Q: What is the target, and where is the site?

A: It is a DUF4286 family protein. The site spans helices, strands and loops, mixing hydrophobic side chains with polar groups.

Q: The target sequence is: MPYIIVYITYPTDLAPEVTEKFFEVVKELPFEKELGKETIPVASNANTHGIEVISIMEVKKGKLEEAWAWGRKRMGMFQSIKGLEYEMRLWSTLAEALEGTDYSHPE

The starting binder, a nanobody, is: EVQLVESGGGQVETGGSLRLSCQASGSTEDIYMYAWFRQRPGKEREFVATIDVLNGFTTYGSSVKGRFTISRDNAKSTVYLQMNSLKPEDTAVYYCYAMSLDSSSWGQGTQVTVSS

Computed backbone of the complex, before any changes:
Amino acid sequence: MPYIIVYITYPTDLAPEVTEKFFEVVKELPFEKELGKETIPVASNANTHGIEVISIMEVKKGKLEEAWAWGRKRMGMFQSIKGLEYEMRLWSTLAEALEGTDYSHPE
Amino acid sequence: EVQLVESGGGQVETGGSLRLSCQASGSTEDIYMYAWFRQRPGKEREFVATIDVLNGFTTYGSSVKGRFTISRDNAKSTVYLQMNSLKPEDTAVYYCYAMSLDSSSWGQGTQVTVSS
């Protein structure tokens, strides 16, 4: 089960607008348990350069295309906010990195 | 399962203050964010304030920024909304909201009425 990790950054003064959009996104495109597990739905940090957000989900076997499409739809709802930037990345789990080695992973 | 119960609502004059409380119970260890929402007469429910459980970061709606403060008790089971410089436009039912890893929960709401 790979991770989809979303990285979001925006200036601090956009926080009210981004927060309103976030609640709209959660309402319109709620997480579907069939896709996987939201390991970290939202983790945030505020610093002198702005606000940084990380969202992490584990994707069920065979659901990667659907989960990626869902993530793109969610991020599409944020695209109207000028000054917000994002990146979606796919990450392997430890278990996936160890597949085909002599080292077993207790799942 | 998380249960949320609001208290502290009531009637107050313009310029007054109220402190709302939200008691969380049940599986509270999975909560990562609390929020206050309100529904003004004839309007849709709108966000008022949020607080991140881990790092304490707060966000406010533009109409309440500078007047309202969200906070948590050190025991981490109670969330507050300090409402200062109240206006008639703040009259609403105020709802506590909690987000957990796989679910969200709403309180029943508490009425706040600001008279002129």
């Amino acid at each position: 089960m790979p991770y989809i990790i979303v990285y979001i950054t925006y200036p601090t003064d956009l926080a009210p607008e981004v927060t309103e959009k976030f609640f709209e996104v959660v309402k319109e495109l709620p997480f579907e348990k069939e896709l996987g597990k939201e390991t970290i739905p939202v983790a945030s940090n505020a610093n002198t350069h702005g606000i940084e957000v990380i969202s992490i989900m584990e994707v069920k076997k065979g659901k990667l295309e659907e989960a990626w499409a869902w993530g793109r739809k969610r991020m599409g709802m944020f695209q109207s906010i000028k000054g917000l930037e994002y990146e979606m990345r796919l990450w392997s789990t430890l278990a996936e990195a160890l597949e085909g080695t002599d080292y077993s992973h207790p799942e | 399962e998380v249960q949320l119960v609001e208290s502290g609502g009531g009637q107050v004059e313009t310029g007054g203050s109220l402190r709302l409380s939200c008691q969380a119970s049940g599986s509270t260890e999975d909560i990562y964010m609390y929020a206050w929402f309100r529904q003004r007469p004839g309007k849709e429910r709108e966000f008022v304030a949020t607080i991140d459980v881990l790092n304490g970061f707060t966000t406010y709606g533009s109409s309440v920024k500078g007047r309202f403060t969200i906070s948590r008790d050190n025991a981490k089971s109670t969330v507050y909304l300090q409402m200062n410089s109240l206006k008639p436009e703040d009259t609403a039912v105020y709802y506590c909201y909690a987000m957990s890893l796989d679910s969200s929960s709403w309180g029943q709401g508490t009425q706040v009425t600001v008279s002129s």

How do they meet?

A: With each chain numbered sequentially, binder Met33, Phe37, Phe47, Thr50 and Tyr97 surround the target's helical Phe23, while the binder's CDR2 loop reaches target strand residues Ser44 and Ala46. All structures and outcomes here are computed, not measured. Each trial modifies the best design so far, the incumbent.

Q: True or false: Asp52 to Phe with Thr59 to Tyr, both in CDR2, would outperform the starting binder.

A: False, it is predicted to underperform. Asp52 grazes target Ser44, and Thr59 rests against target Ala15 and Thr19. The variant cannot be placed reliably, so crowding by either new ring is only a guess.

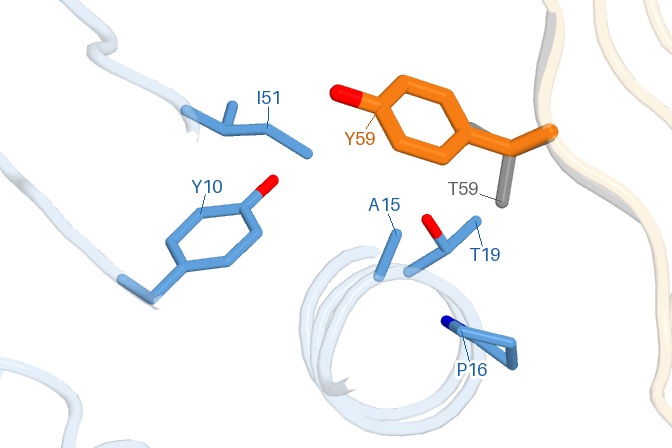
Thr59 to Tyr is overlaid on the earlier pose, old side chain gray and new orange, with target Ala15, Pro16 and Thr19 in blue. Only one of the repeated predictions is pictured each time, with dashes for its possible hydrogen bonds; the discussion ignores those that don't recur across predictions.

Q: Would Tyr32 to Phe in CDR1, with Ser100 to Leu and Leu101 to Ser in CDR3, leave binding unaffected?

A: No, predicted binding rises, making this the incumbent. Position 32 sheds its hydroxyl and shifts from target Pro41 and Val42 to Ile40 and Pro41. Position 100, previously without a steady partner, brushes Pro41. Position 101 trades packing against Pro41 for a hydrogen bond to the target's Glu38 backbone. A small polar residue may suit that strand, but the three substitutions share the credit.

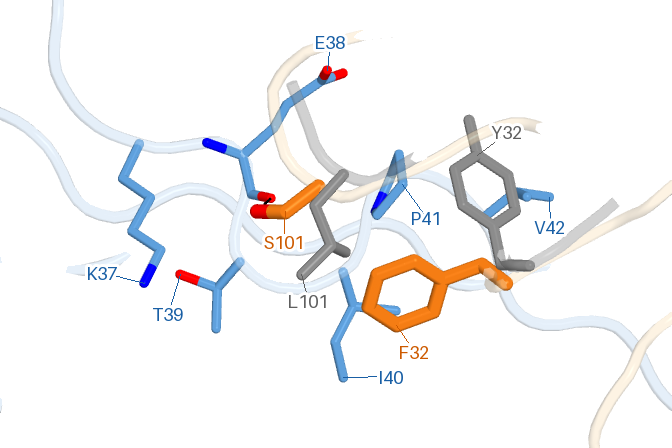
Tyr32 to Phe and Leu101 to Ser appear with target Glu38, Ile40, Pro41 and Val42.

Q: How does Ala35 to Arg in CDR1, with Tyr97 to Asn and Ser101 to Ala in CDR3, rank?

A: Far below the incumbent in predicted binding, with no dependable placement. Tyr97 lies against target Phe23, which Ala35 just reaches, so polar replacements may suit that ring poorly. Ala101 also lacks serine's hydroxyl.

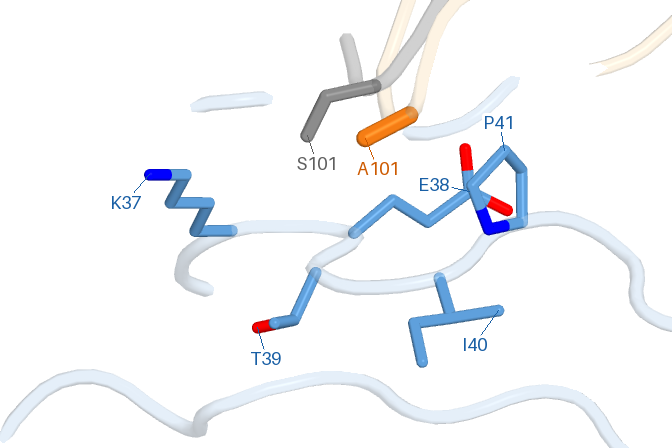
Ser101 to Ala is overlaid on the earlier pose near target Glu38 and Pro41.

Q: True or false: Thr50 to Ser in CDR2, with Tyr97 to Asn and Asp102 to Pro in CDR3, would beat the incumbent.

A: False, modelled binding is far weaker and the pose uncertain. In the incumbent, Thr50 and Tyr97 touch target Phe23, while Asp102 meets target Lys37 and hydrogen-bonds to the Glu38 backbone. Disturbing any of these could matter.

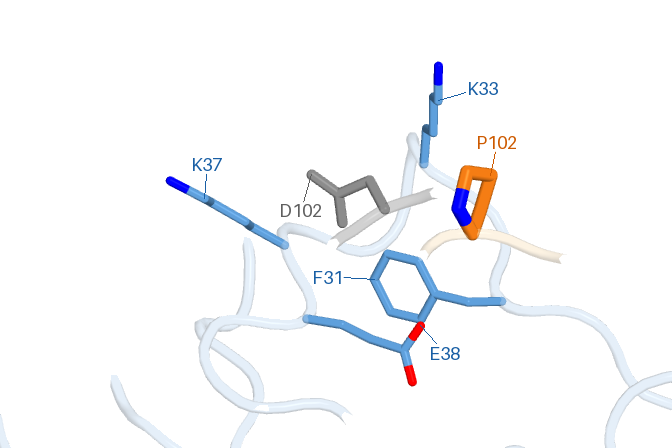
Asp102 to Pro appears with target Lys33, Lys37 and Glu38.

Q: Would Ser101 to Tyr alone leave binding unchanged?

A: No, predicted binding drops sharply, and no clear pose emerges. A rigid ring probably fits badly where serine bonds to the target's Glu38 backbone.

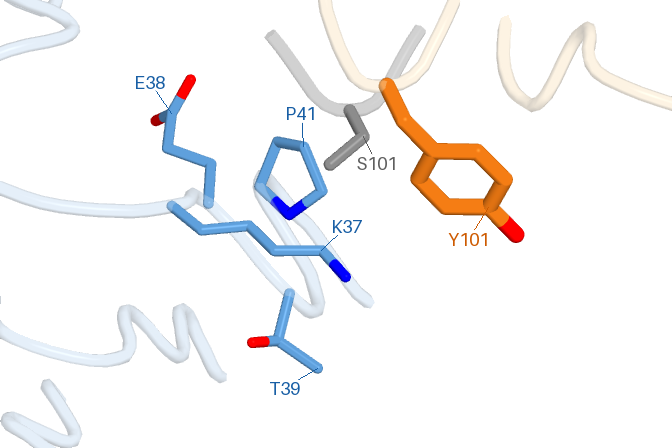
Ser101 to Tyr is shown beside target Lys37, Glu38 and Pro41.

Q: Where does Met99 to Tyr, in CDR3, rank?

A: About level in predicted binding, so the incumbent stays. Tyrosine keeps methionine's contacts with target Phe22, Pro41 and Val42 and adds Val26. Meanwhile binder Asp102 gains a salt bridge to target Lys33 but lets go of Lys37 and Glu38. The gains and losses may cancel.

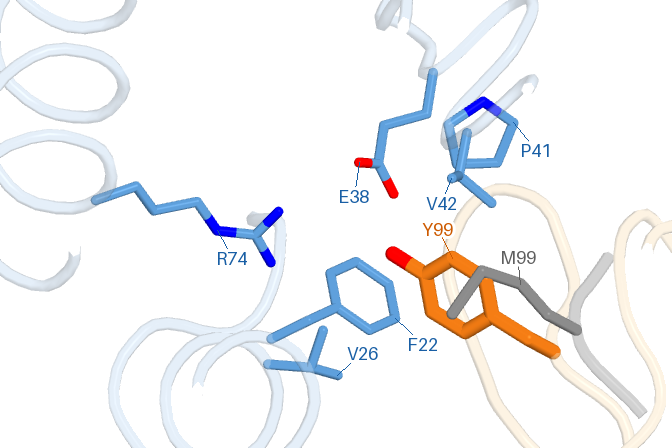
Met99 to Tyr is shown among target Phe22, Val26, Pro41 and Val42.

Q: True or false: Ser101 to Tyr with Asp102 to Tyr would outperform the incumbent.

A: False, it is predicted to do far worse, with no trustworthy pose. Both original residues hydrogen-bond to the target's Glu38 backbone. Tyr101 is already damaging alone, so this says little about Tyr102.

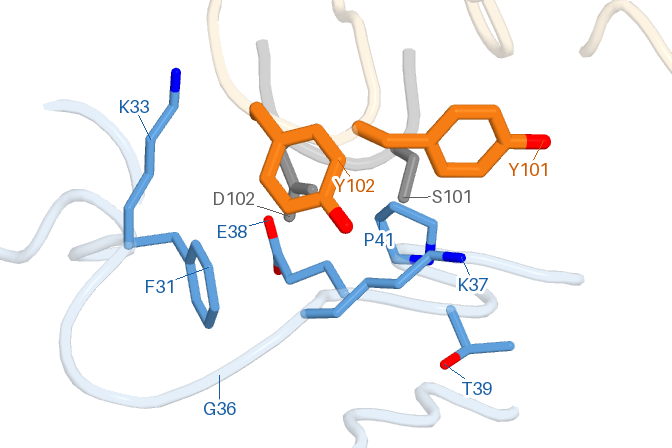
Ser101 to Tyr and Asp102 to Tyr appear with target Lys33, Lys37 and Glu38.

Q: Is binding unaffected by Tyr97 to Leu with Asp102 to Glu?

A: No, it is expected to rise, and this becomes the incumbent. Leu97 keeps tyrosine's contact with target Phe23. The longer Glu102 leaves target Lys37 and Glu38 for Phe31 and Lys33, hydrogen-bonding to the Lys33 backbone. Binder Ser101 now bonds to target Glu38 and, backbone to backbone, Phe31, while binder Phe32 exchanges target Ile40 for Phe22 and Val42. Either substitution could drive this reseating.

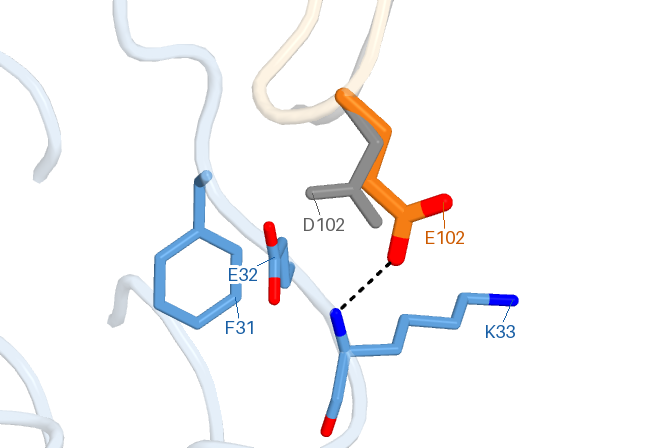
Asp102 to Glu appears with target Phe31, Glu32 and Lys33, the old binder overlaid on the new pose.

Q: How should Phe32 to Gln, Phe57 to Tyr and Ser101 to Pro together be ranked?

A: Far below the incumbent, by prediction, with the pose unresolved. Phe32 covers a hydrophobic target patch, and Phe57, in CDR2, lies across target Ser44, Asn45, Ala46 and Ile51. Added polarity may hurt either, while proline lacks both of Ser101's hydrogen-bond donors.

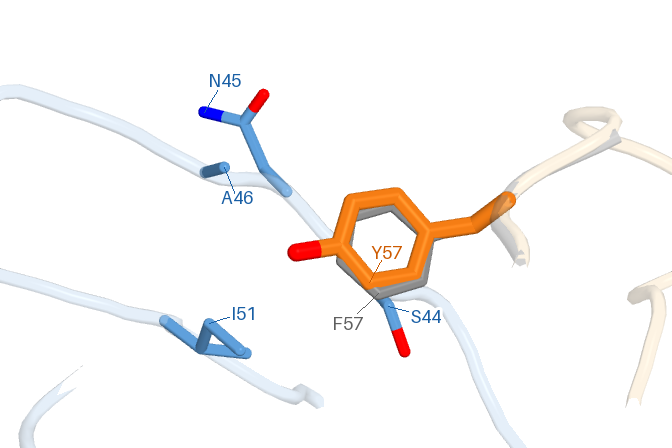
Phe57 to Tyr is overlaid on the earlier pose near target Ser44, Asn45, Ala46 and Ile51.

Q: True or false: Thr50 to Gly with Leu54 to Glu, both in CDR2, would improve on the incumbent.

A: False, computed binding is much weaker, without a settled pose. Glycine removes the side chain touching target Phe23, and glutamate puts charge where Leu54 skims target Val42 and Ala43. Either might be responsible.

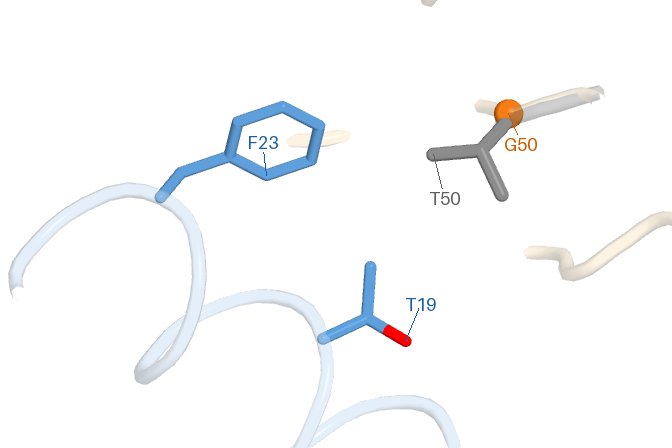
Thr50 to Gly is overlaid on the earlier pose beside target Thr19 and Phe23.

Q: Would Thr50 to Glu with Ser101 to Lys leave binding as it is?

A: No, predicted binding falls steeply, and the new contacts are unclear. Charge beside target Phe23 may be costly, as may a long lysine where serine nestles against target Phe31 and Glu38, despite Glu38's opposite charge.

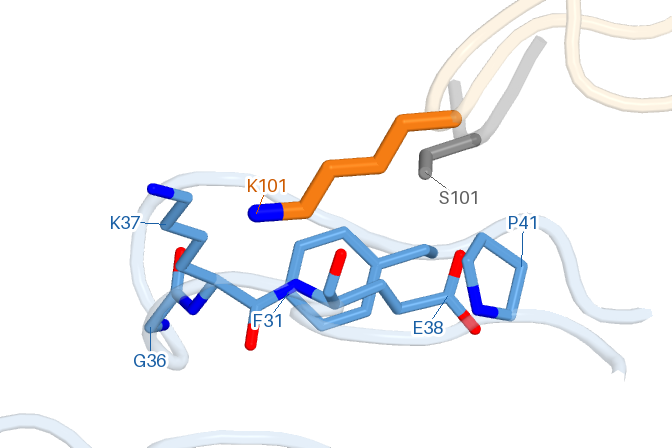
Ser101 to Lys is overlaid on the earlier pose near target Phe31 and Glu38.

Q: Where does Thr50 to Tyr alone rank?

A: Far below the incumbent in modelled binding, with no convincing placement. Aromatic rings can stack, but the space threonine fills beside target Phe23 is probably too tight for one.

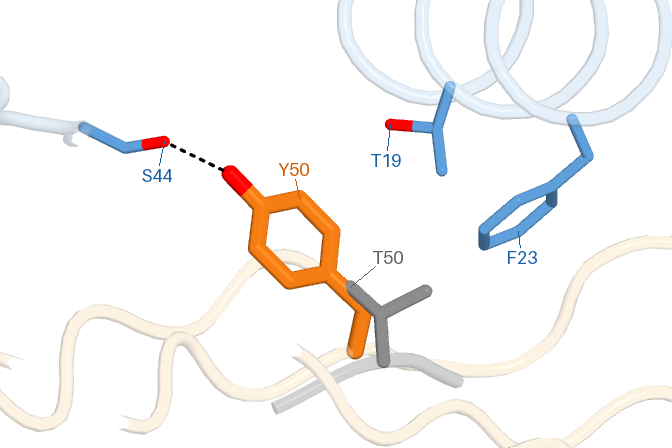
Thr50 to Tyr appears with target Thr19, Phe23 and Ser44.

Q: True or false: Met99 to Gln would outperform the incumbent.

A: True, it is predicted to bind better and is carried forward. Methionine touches target Phe23 and Val26, whereas glutamine, similarly long but polar, keeps only Val26. The contacts do not explain the gain.

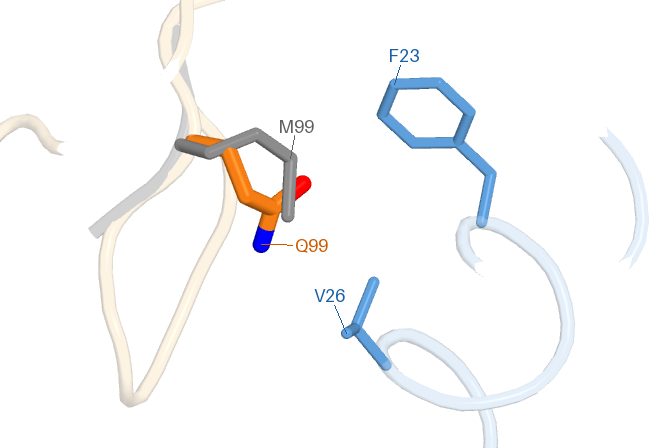
Met99 to Gln is shown beside target Phe23 and Val26.

Q: Is it true that Glu102 to Pro would leave binding unaffected?

A: No, predicted binding drops a long way. Proline still touches target Phe31 and Lys33 but loses the hydrogen bond to the Lys33 backbone. Binder Ser101 loses its backbone bond to Phe31, and binder Leu54 and Gln99 part from target Ala43 and Val26, respectively. Proline's constrained backbone may distort CDR3.

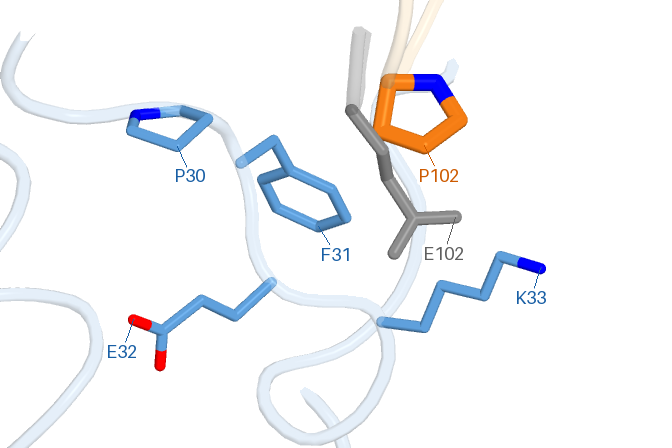
Glu102 to Pro appears with target Pro30, Phe31 and Lys33.

Q: How does Met33 to Thr with Ala35 to Met, both in CDR1, plus Ser101 to His rank?

A: Far below the incumbent in the predictions, with no reliable arrangement. Threonine may fall short of Met33's partners, target Phe22 and Phe23. Met35 could crowd Phe23, and His101 could disrupt serine's hydrogen bonds. These effects cannot be separated.

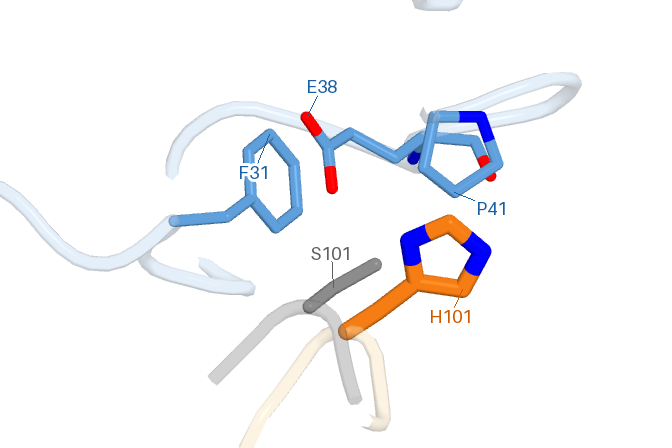
Ser101 to His is overlaid on the earlier pose near target Phe31, Glu38 and Pro41.

Q: True or false: Leu54 to Asn, Phe57 to Leu and Ser101 to Pro together would beat the incumbent.

A: False, expected binding is far weaker. Position 54 loses target Ala43, and position 57 keeps only target Ala46. Position 101 gives up target Phe31 and Glu38, hydrogen bonds included, for Pro41. New contacts from binder Asn55 to target Ser44 and binder Thr59 to target Pro16 apparently cannot compensate.

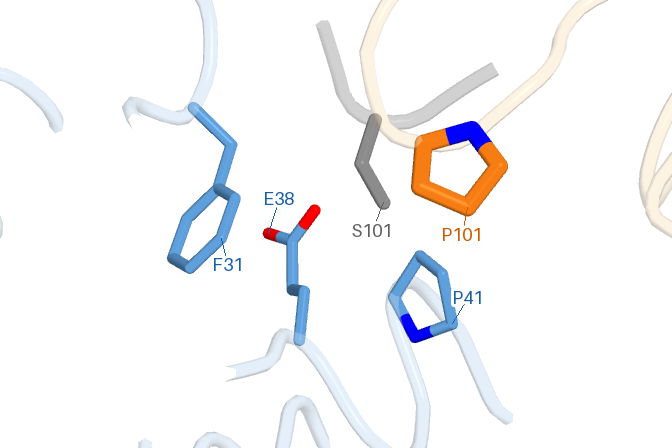
Ser101 to Pro is shown with target Phe31, Glu38 and Pro41.

Q: Which design is best overall?

A: The one carrying Tyr32 to Phe, Tyr97 to Leu, Met99 to Gln, Ser100 to Leu, Leu101 to Ser and Asp102 to Glu. It is predicted to bind far better than the start, with a confidently modelled interface.

Its sequence is: EVQLVESGGGQVETGGSLRLSCQASGSTEDIFMYAWFRQRPGKEREFVATIDVLNGFTTYGSSVKGRFTISRDNAKSTVYLQMNSLKPEDTAVYYCLAQLSESSSWGQGTQVTVSS

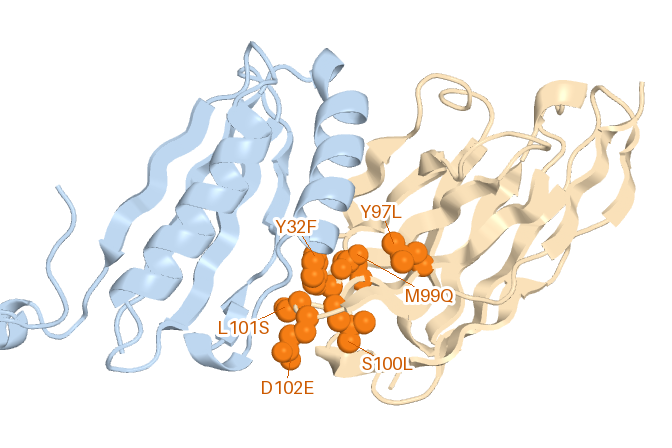
The final complex shows the target in pale blue and the binder in pale orange, with substituted side chains as orange spheres.

Q: What does this target want from a binder?

A: The predictions favor largely nonpolar packing around target Phe23, supplied by binder Met33, Phe37, Leu97 and a compact Thr50. Binder Phe32 covers target Phe22, Pro41 and Val42, while binder Phe57 lies along the strand where binder Asp52 and Asn55 hydrogen-bond to target Ser44. In CDR3, they favor glutamine at 99, a small polar serine at 101 and glutamate at 102, the latter two hydrogen-bonding to the target's backbone.

The clearest things to avoid are tyrosine at binder position 50 or 101 and proline at 102, each predicted to be harmful alone. Charge near target Phe23 also looks unfavorable, though that evidence comes only from combined substitutions.